The target was a protein from the thermosome, the chaperonin of Thermoplasma acidophilum: MNGIIVDKEKVHPGMPDVVKDAKIALLDAPLEIKKPEFDTNLRIEDPSMIQKFLAQEENMLREMVDKIKSVGANVVITQKGIDDMAQHYLSRAGIYAVRRVKKSDMDKLAKATGASIVSTIDEISSSDLGTAERVEQVKVGEDYMTFVTGSKNHHHHHH

The starting design was a 92-residue minibinder: PFIYLRNDDDDAEELEDERRSRARYPPYRIVIESFEAKAAGGQGKDGGYPLTDEERELYEVLRPILRRYENGDDDEDRRRRRRRRRLAALDQ

Co-folded model of the target and the binder:
């Protein structure tokens, strides 16, 4: 199999356009925090109170990205959403990320790359990562898409 | 040969993501404006209080997010045009 085209672009302009020797995290988990209470018509105008909630959210999202980076991932493809703060941290970490890839497409990516789809980010390990020679954003007509090329499904039991 | 992965449920989830992002901008603005007022000293005569490391980190995360929203979201406009193009292609 020479490659897979995913009809999604990288989620943040600061992410790399090309990732060589890709280590791909496939997630069925959001890089989001559940809605804070101020989204429920709270009349909080105290900046220090809002700041505390946002700092807590920022810390949690940064920890998620740190975990993903710590296991060696440089590409993230998730079935769920990616919060704007998480996009910022992924970009700072040099991680190429794509969101909202549906389950049937995730299954094909797992098969092609050898990744295990992870539903709990805290439980991710390096053995869950898939591999490909290259993941890159490519302009196709008027659209930007993600090309995963040179994916190899390696099973330890074959060696 | 390439296997093309088409995401048919794209538009509804994409629109919901855009709505959620827009709902977060007002509280971001409040915090950013508070940090800028604190750093300016409130009266503009002398230096204000420097932001703590934690305040600075939050400022540096939120500021580019807020500025994209305030300057118009070119990514949202591009996604809107993409949705229109794909609808037009289905009619052909």
């Amino acid at each position: 199999m020479n490659g897979i085209i995913v009809d999604k672009e990288k989620v943040h302009p600061g992410m790399p356009d090309v990732v060589k020797d890709a280590k791909i995290a496939l997630l069925d988990a959001p890089l989001e925090i559940k809605k804070p209470e101020f989204d429920t018509n709270l009349r909080i105008e105290d900046p220090s109170m809002i700041q505390k909630f946002l700092a807590q959210e920022e810390n949690m999202l940064r920890e998620m990205v740190d975990k993903i980076k710590s296991v060696g991932a440089n590409v993230v493809i998730t079935q769920k959403g990616i919060d704007d703060m998480a996009q910022h941290y992924l970009s700072r970490a040099g991680i190429y990320a794509v969101r909202r890839v549906k389950k049937s497409d995730m299954d094909k990516l797992a098969k092609a790359t050898g990744a295990s789809i992870v539903s709990t980010i805290d439980e991710i390990s390096s053995s869950d990562l898939g591999t490909a020679e290259r993941v890159e954003q490519v302009k196709v007509g008027e659209d930007y898409m993600t090309f995963v090329t040179g994916s190899k499904n390696h099973h330890h039991h074959h060696h | 040969p390439f296997i093309y992965l088409r995401n048919d449920d794209d538009d509804a989830e994409e629109l919901e993501d855009e709505r959620r992002s827009r709902a977060r901008y007002p509280p971001y603005r409040i915090v950013i404006e508070s940090f800028e007022a604190k750093a300016a000293g409130g009266q503009g005569k002398d230096g204000g209080y420097p932001l703590t490391d934690e305040e600075r980190e939050l400022y540096e995360v939120l500021r580019p997010i807020l500025r994209r929203y305030e300057n118009g979201d070119d990514d949202e406009d591009r996604r809107r045009r993409r949705r229109r193009r794909r609808l037009a292609a289905l009619d052909q």

The site had two distinct surfaces. A helical patch of the target, including Ile50, Leu54, Met85 and Tyr89, met the binder's first two helices. Nearby, a charged region containing Asp7, Lys8, Glu9, Arg100 and Asp143 faced helices 1 and 3, while the binder's N-terminal loop lay along the start of the target chain. All structures and binding outcomes here were computed, and none was measured.

## Variant 1: E55T/R86K

With E55T/R86K, the binder was expected to bind far less tightly than the starting design. The model could not place it reliably, so only the old contacts offered clues. Binder Glu55 had grazed target Gln51, and Arg86 had formed salt bridges with Asp7 and Asp143. Lysine keeps the charge but may span two carboxylates less well.

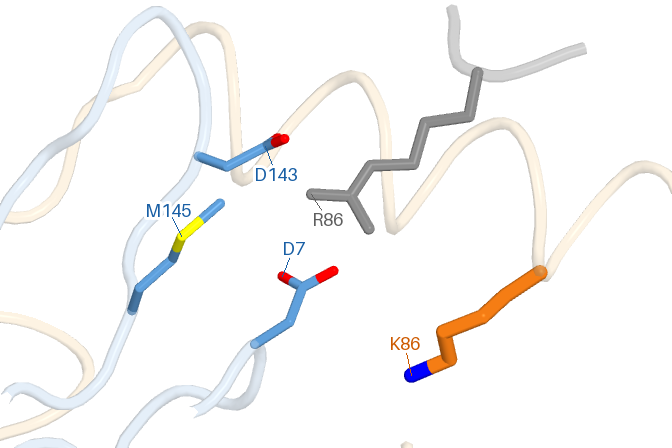
R86K near target Asp7 and Asp143, overlaid on the earlier pose, with the old side chain gray, the new one orange and target residues blue. Only one of the repeated predictions is pictured each time, with dashes for its possible hydrogen bonds; the text goes by what most predictions agree on, which may be fewer bonds.

## Variant 2: F2H/Y28F/R68T/R82H

For F2H/Y28F/R68T/R82H, the model expected binding to fall sharply, and the pose was uncertain. Binder Phe2 had nestled against target Ile4, Ile5 and Phe147, Tyr28 against Leu54 and Met85, and Arg68 against Pro13. Histidine is more polar than phenylalanine and, being mostly neutral, a poor substitute in Arg82's salt bridge to target Asp7. Any of these substitutions could have contributed.

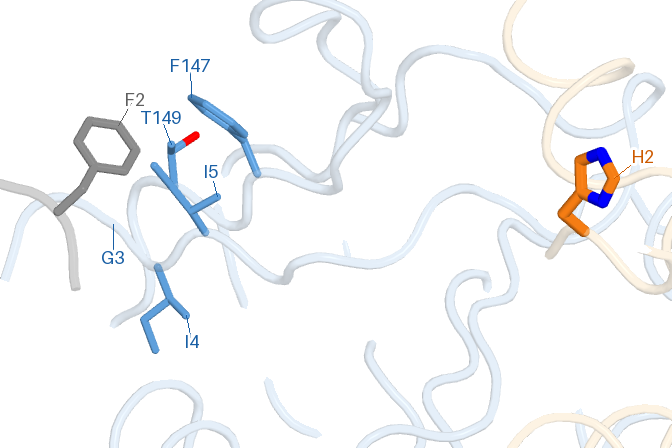
F2H near target Ile4, Ile5 and Phe147, overlaid on the earlier pose.

## Variant 3: R20K/E55A

For the R20K/E55A variant, the predicted affinity declined steeply, with no dependable pose. Binder Arg20 had paired with target Glu32 while sitting near the like-charged Arg100. Lysine preserved that charge, and alanine removed only a faint contact with target Gln51, so the contacts did not explain so large a loss.

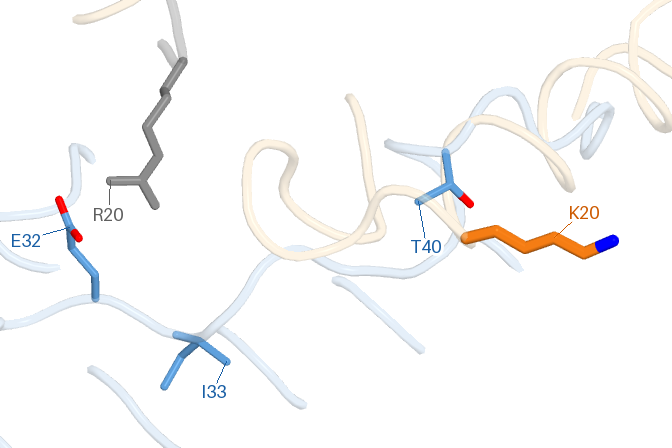
R20K near target Glu32, Ile33 and Thr40, overlaid on the earlier pose.

## Variant 4: F2H/V61A

With F2H/V61A, the binder was expected to bind much more weakly, and its position was unresolved. Binder Val61 had sat among target Met85, His88 and Tyr89, where alanine would fill less space. Together with the more polar residue at position 2, this may have weakened both nonpolar contacts.

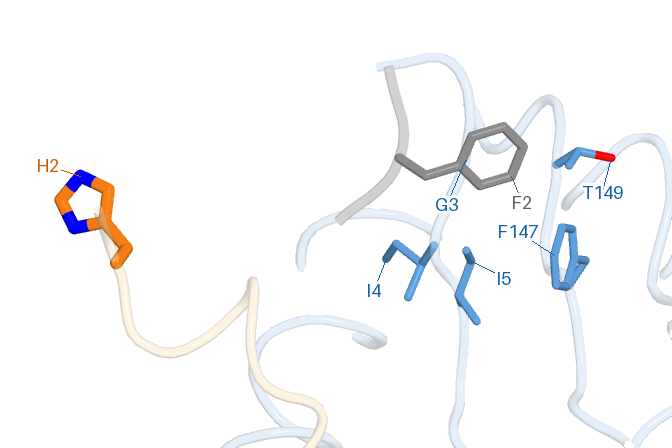
F2H beside target Gly3, Ile5 and Thr149, overlaid on the earlier pose.

## Variant 5: L5E/E57D/E60I/I65D

For L5E/E57D/E60I/I65D, the model expected a large drop in binding and found no convincing arrangement. Binder Leu5 had touched target Ile4, Val6 and Leu109, Glu57 had bonded to Tyr89 and Arg92, and Glu60 had only brushed His88. Ile65 had rested on target Asp84 and Met85, where an aspartate would plausibly both lose nonpolar contact and be repelled.

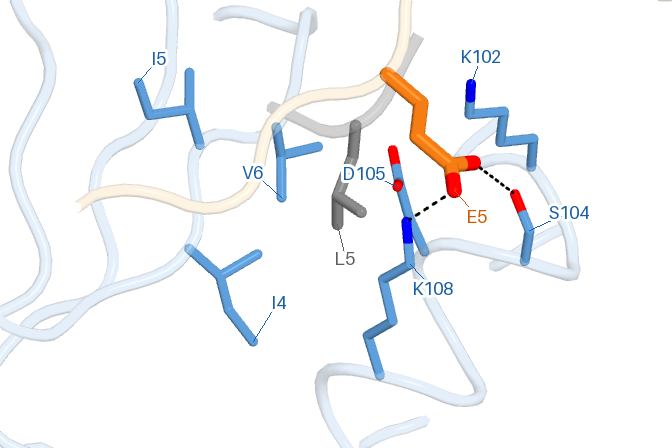
L5E near target Ile4, Val6 and Lys108.

## Variant 6: R20N/E57A

For the R20N/E57A variant, the computed affinity declined greatly, leaving the pose in doubt. Neither new side chain could form the binder's former salt bridges, from Arg20 to target Glu32 and from Glu57 to target Arg92. Whether those losses caused the decline was unclear.

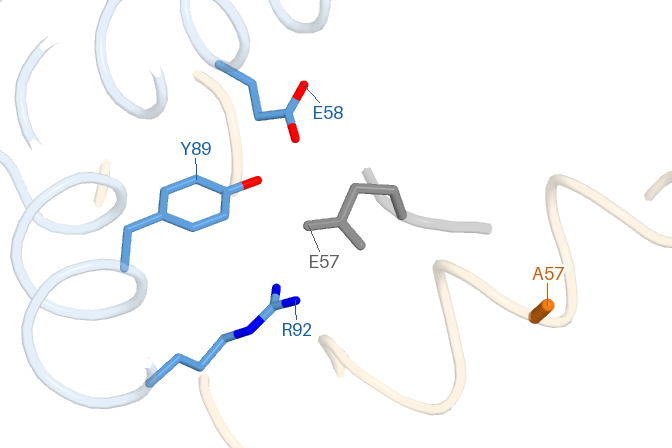
E57A near target Glu58, Tyr89 and Arg92, overlaid on the earlier pose.

## Variant 7: L5E/E13I/D17H/Y28H

With L5E/E13I/D17H/Y28H, the binder was expected to bind far less tightly, again without a trustworthy pose. Binder Glu13 and Asp17 had both paired with target Arg100, and their replacements lacked the negative charge. The nonpolar contacts of binder Leu5 and Tyr28 may also have suffered from more polar side chains.

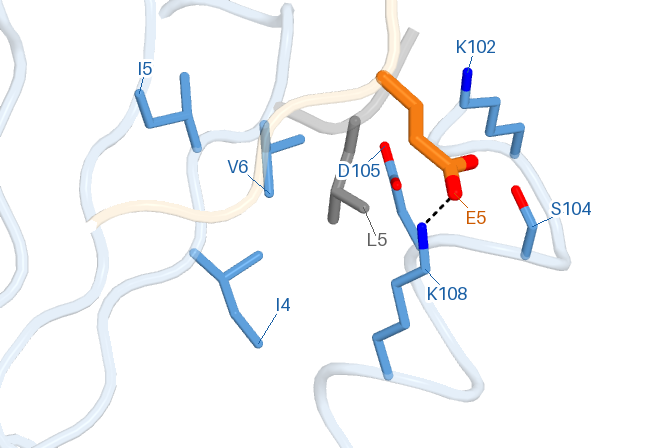
L5E beside target Ile5, Val6 and Asp105.

## Variant 8: E13F/A23R/R68I/R78N

For E13F/A23R/R68I/R78N, the model expected binding to fall heavily and could not settle on a complex. The substitutions removed the charges that linked binder Glu13 to target Arg100 and binder Arg78 to target Glu9, a possible cause. Binder Arg68 had touched Pro13, while Ala23 had no regular partner. The starting design remained the best design so far.

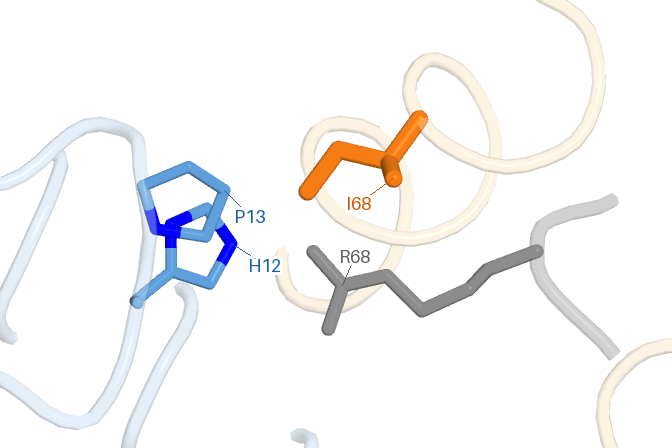
R68I near target His12 and Pro13, overlaid on the earlier pose.

## Variant 9: R20K/P27Y

For the R20K/P27Y variant, the predicted affinity improved. Binder Pro27 had only skimmed target Ile50 and Leu54, whereas Tyr27 laid its ring against Phe38 and Ile50. Lys20 lost the salt bridge to target Glu32 and found no lasting replacement.

The added nonpolar contact was the likelier source of the gain, although P27Y was not tested alone. R20K had also appeared in variant 3, so its effect could not be read from either pair. Both substitutions were carried forward in the new best design so far.

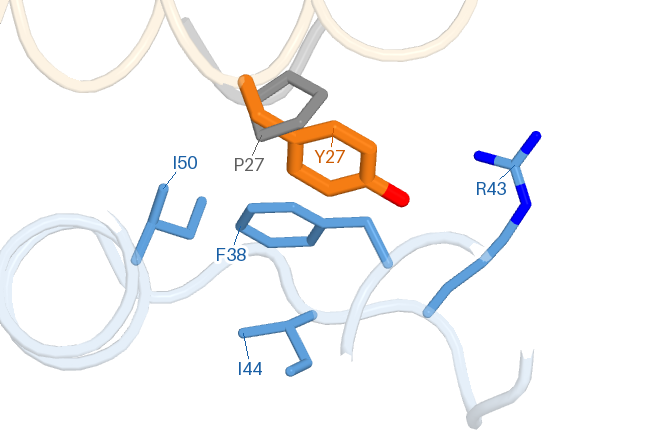
P27Y near target Phe38, Ile44 and Ile50.

## Variant 10: E57R/V61L

With E57R/V61L, the binder was expected to bind about as tightly as variant 9. Binder Arg57 turned a like-charge encounter with target Glu58 into a salt bridge, but came close to the positive Arg62. Leu61 kept valine's contacts with target Met85, His88 and Tyr89 and also reached Glu58. The extra contacts brought no clear net benefit, and neither substitution was kept.

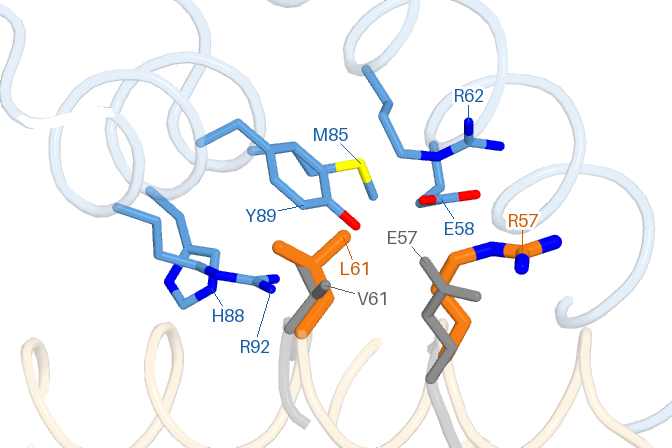
V61L and E57R near target Glu58, Arg62, Met85 and Tyr89.

## Variant 11: P1N/D17N/F35W/R68K

For P1N/D17N/F35W/R68K, the model expected binding to fall a long way. Binder Asn17 lost aspartate's salt bridges to target Arg99 and Arg100, and binder Glu14 lost its pairing with Lys8. Lys68 traded hydrogen bonds with target Gln87 and the Val11 backbone for a salt bridge to Asp84.

New hydrogen bonds, from binder Asn1 to the target's Asn2 and Gly3 backbone and from Trp35 to Gln51, did not compensate. Weaker charge pairing along helix 1 was one plausible explanation.

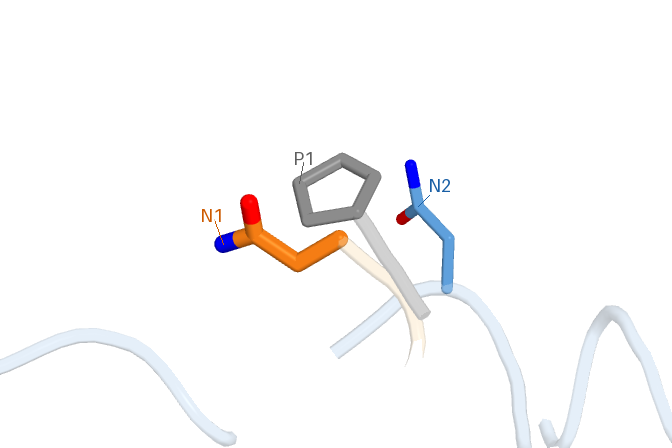
P1N beside target Asn2.

## Variant 12: E57Q/R85Q

For the E57Q/R85Q variant, the modelled affinity held roughly steady. Neutral Gln57 on the binder hydrogen-bonded to target Glu58, while Gln85 gave up arginine's salt bridges to Glu142 and Asp143. Binder Arg82 picked up Glu142, and Arg79 took over Glu9 and Tyr144 from Arg78, suggesting that helix 3's arginines could cover for one another. Variant 9 stayed in place.

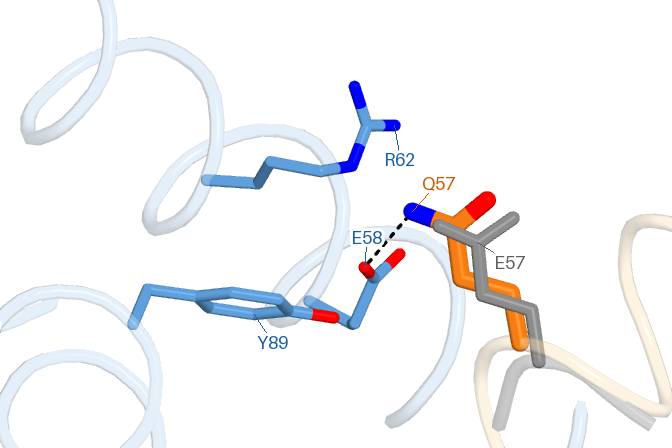
E57Q near target Glu58, Arg62 and Tyr89.

## Variant 13: E14D/R82K

With E14D/R82K, the binder was expected to bind about as tightly as before. The shorter Asp14 lost its salt bridge to target Lys8 and most of its contact with Arg100. Binder Lys82 let go of target Glu9 and the Asp7 backbone but kept the Asp7 salt bridge and the contact with Asp143. Retaining both charges may have been enough, though the pair was not adopted.

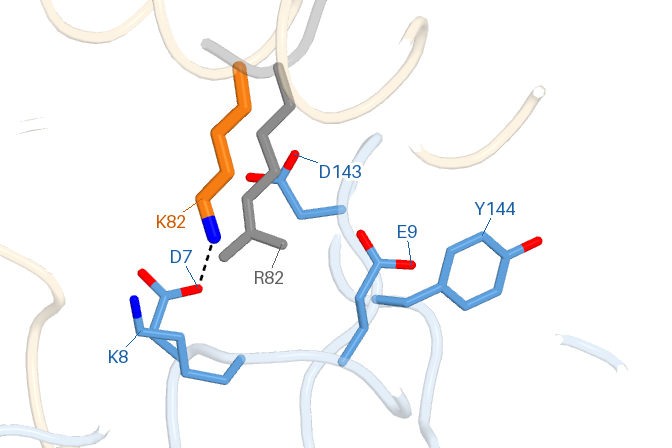
R82K near target Asp7, Glu9 and Asp143.

## Variant 14: V31I/E60R/I65A/R85M

For V31I/E60R/I65A/R85M, the model expected binding to fall. Binder Ile31 added target Pro47 to its contacts with Ile50 and Gln51, and Arg60 still only brushed His88. However, Ala65 no longer reached target Asp84 and Met85, and Met85 on the binder lost Glu142 and Asp143. Since variant 12 had tolerated a neutral residue at position 85, the loss of Ile65's bulk was a reasonable suspect.

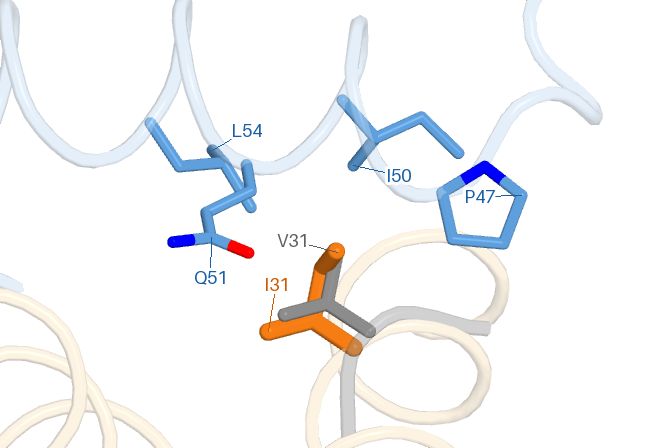
V31I near target Pro47, Ile50 and Gln51.

## Variant 15: D10S/E18D/E57R/R82K

For the D10S/E18D/E57R/R82K variant, the predicted affinity improved over variant 9. Two previously unengaged binder positions found partners: Ser10 hydrogen-bonded to target Lys8, and Asp18 formed a salt bridge with Arg99, as did the unchanged Glu14. Binder Arg57 paired with target Glu58 despite the nearby Arg62, and Lys82 held Asp7 while releasing Glu9.

E57R and R82K had each appeared in a variant with little net change, which hinted at a role for helix 1 without isolating it. All four were carried forward in the new best design so far.

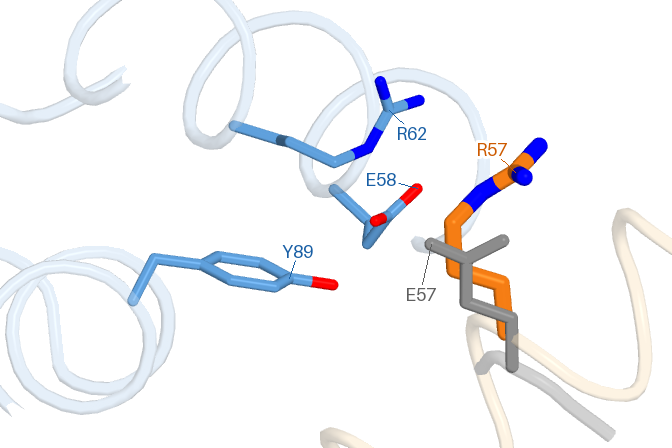
E57R near target Glu58, Arg62 and Tyr89.

## Variant 16: D17L/E54D/D75S/R78L

With D17L/E54D/D75S/R78L, the binder was expected to bind less tightly than variant 15. Leu17 touched target Arg100 but could not form salt bridges with it or Arg99. Binder Asp54 lost contact with target Ala55, and Leu78 lost Glu9 and Tyr144. Ser75 removed a like charge near target Glu9, but that relief was apparently outweighed, and the variant was set aside.

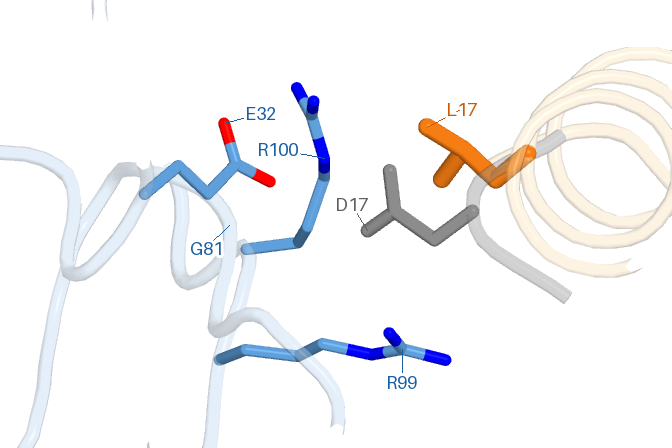
D17L near target Glu32, Arg99 and Arg100.

## Variant 17: L5D/S21F

For L5D/S21F, the model expected binding to hold about level. Binder Phe21 leaned against target Asp83 and Asp84, where serine had made little contact, but acidic neighbours probably offered an aromatic ring little. Position 5 had no persistent contact before or after, which may explain why aspartate was tolerated in this design. Neither substitution was kept.

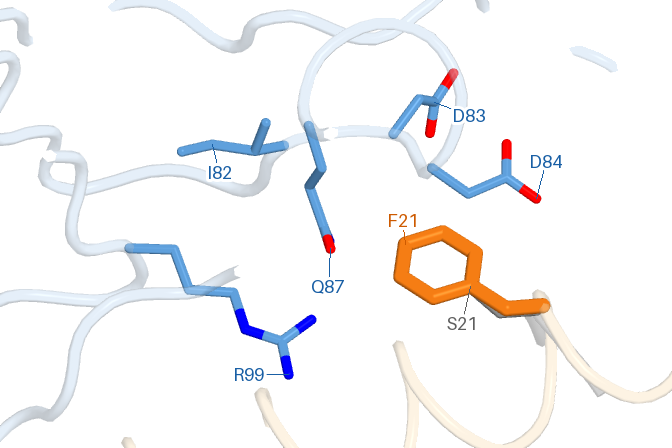
S21F near target Asp83, Asp84 and Gln87.

## What the predictions favor

The best design overall was variant 15, which differed from the start by D10S/E18D/R20K/P27Y/E57R/R82K and had a confidently predicted interface: PFIYLRNDDSDAEELEDDRKSRARYPYYRIVIESFEAKAAGGQGKDGGYPLTDEERRLYEVLRPILRRYENGDDDEDRRRRKRRRRLAALDQ

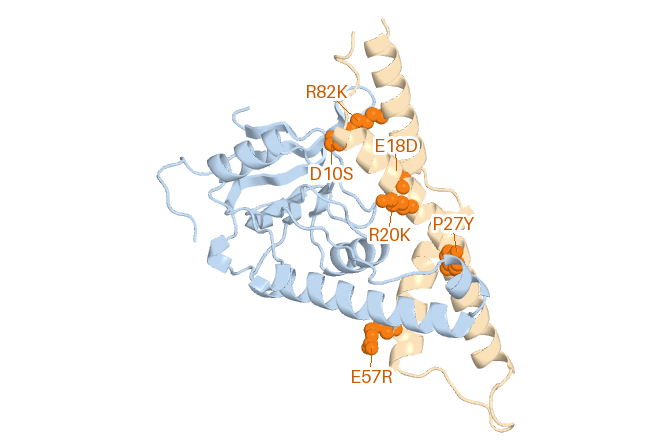
The final complex, with the target pale blue, the binder pale orange and the side chains that differ from the start as orange spheres.

The predictions favor nonpolar bulk against the target's helical patch. Binder Tyr27, Ile30 and Val31 covered target Ile50, while Tyr28, Leu58, Val61 and Ile65 spread across Leu54, Met85, His88 and Tyr89. Binder position 57 accepted several polar side chains, with arginine pairing directly with target Glu58.

Around that patch, they favor complementary charges. Acidic residues at binder positions 11, 13, 14, 17 and 18 faced target Lys8, Arg99 and Arg100, helped by Ser10's hydrogen bond. Basic residues at 78, 79, 82, 85 and 86 faced target Asp7, Glu9, Glu142 and Asp143.

Because substitutions always came in groups, the cautions are inferences. The predictions argue against shrinking binder Val61 or Ile65, or removing the charge of Glu13, Asp17 or Arg78. They also suggest keeping Phe2 and Glu55, whose replacements appeared only in variants predicted to bind far more weakly.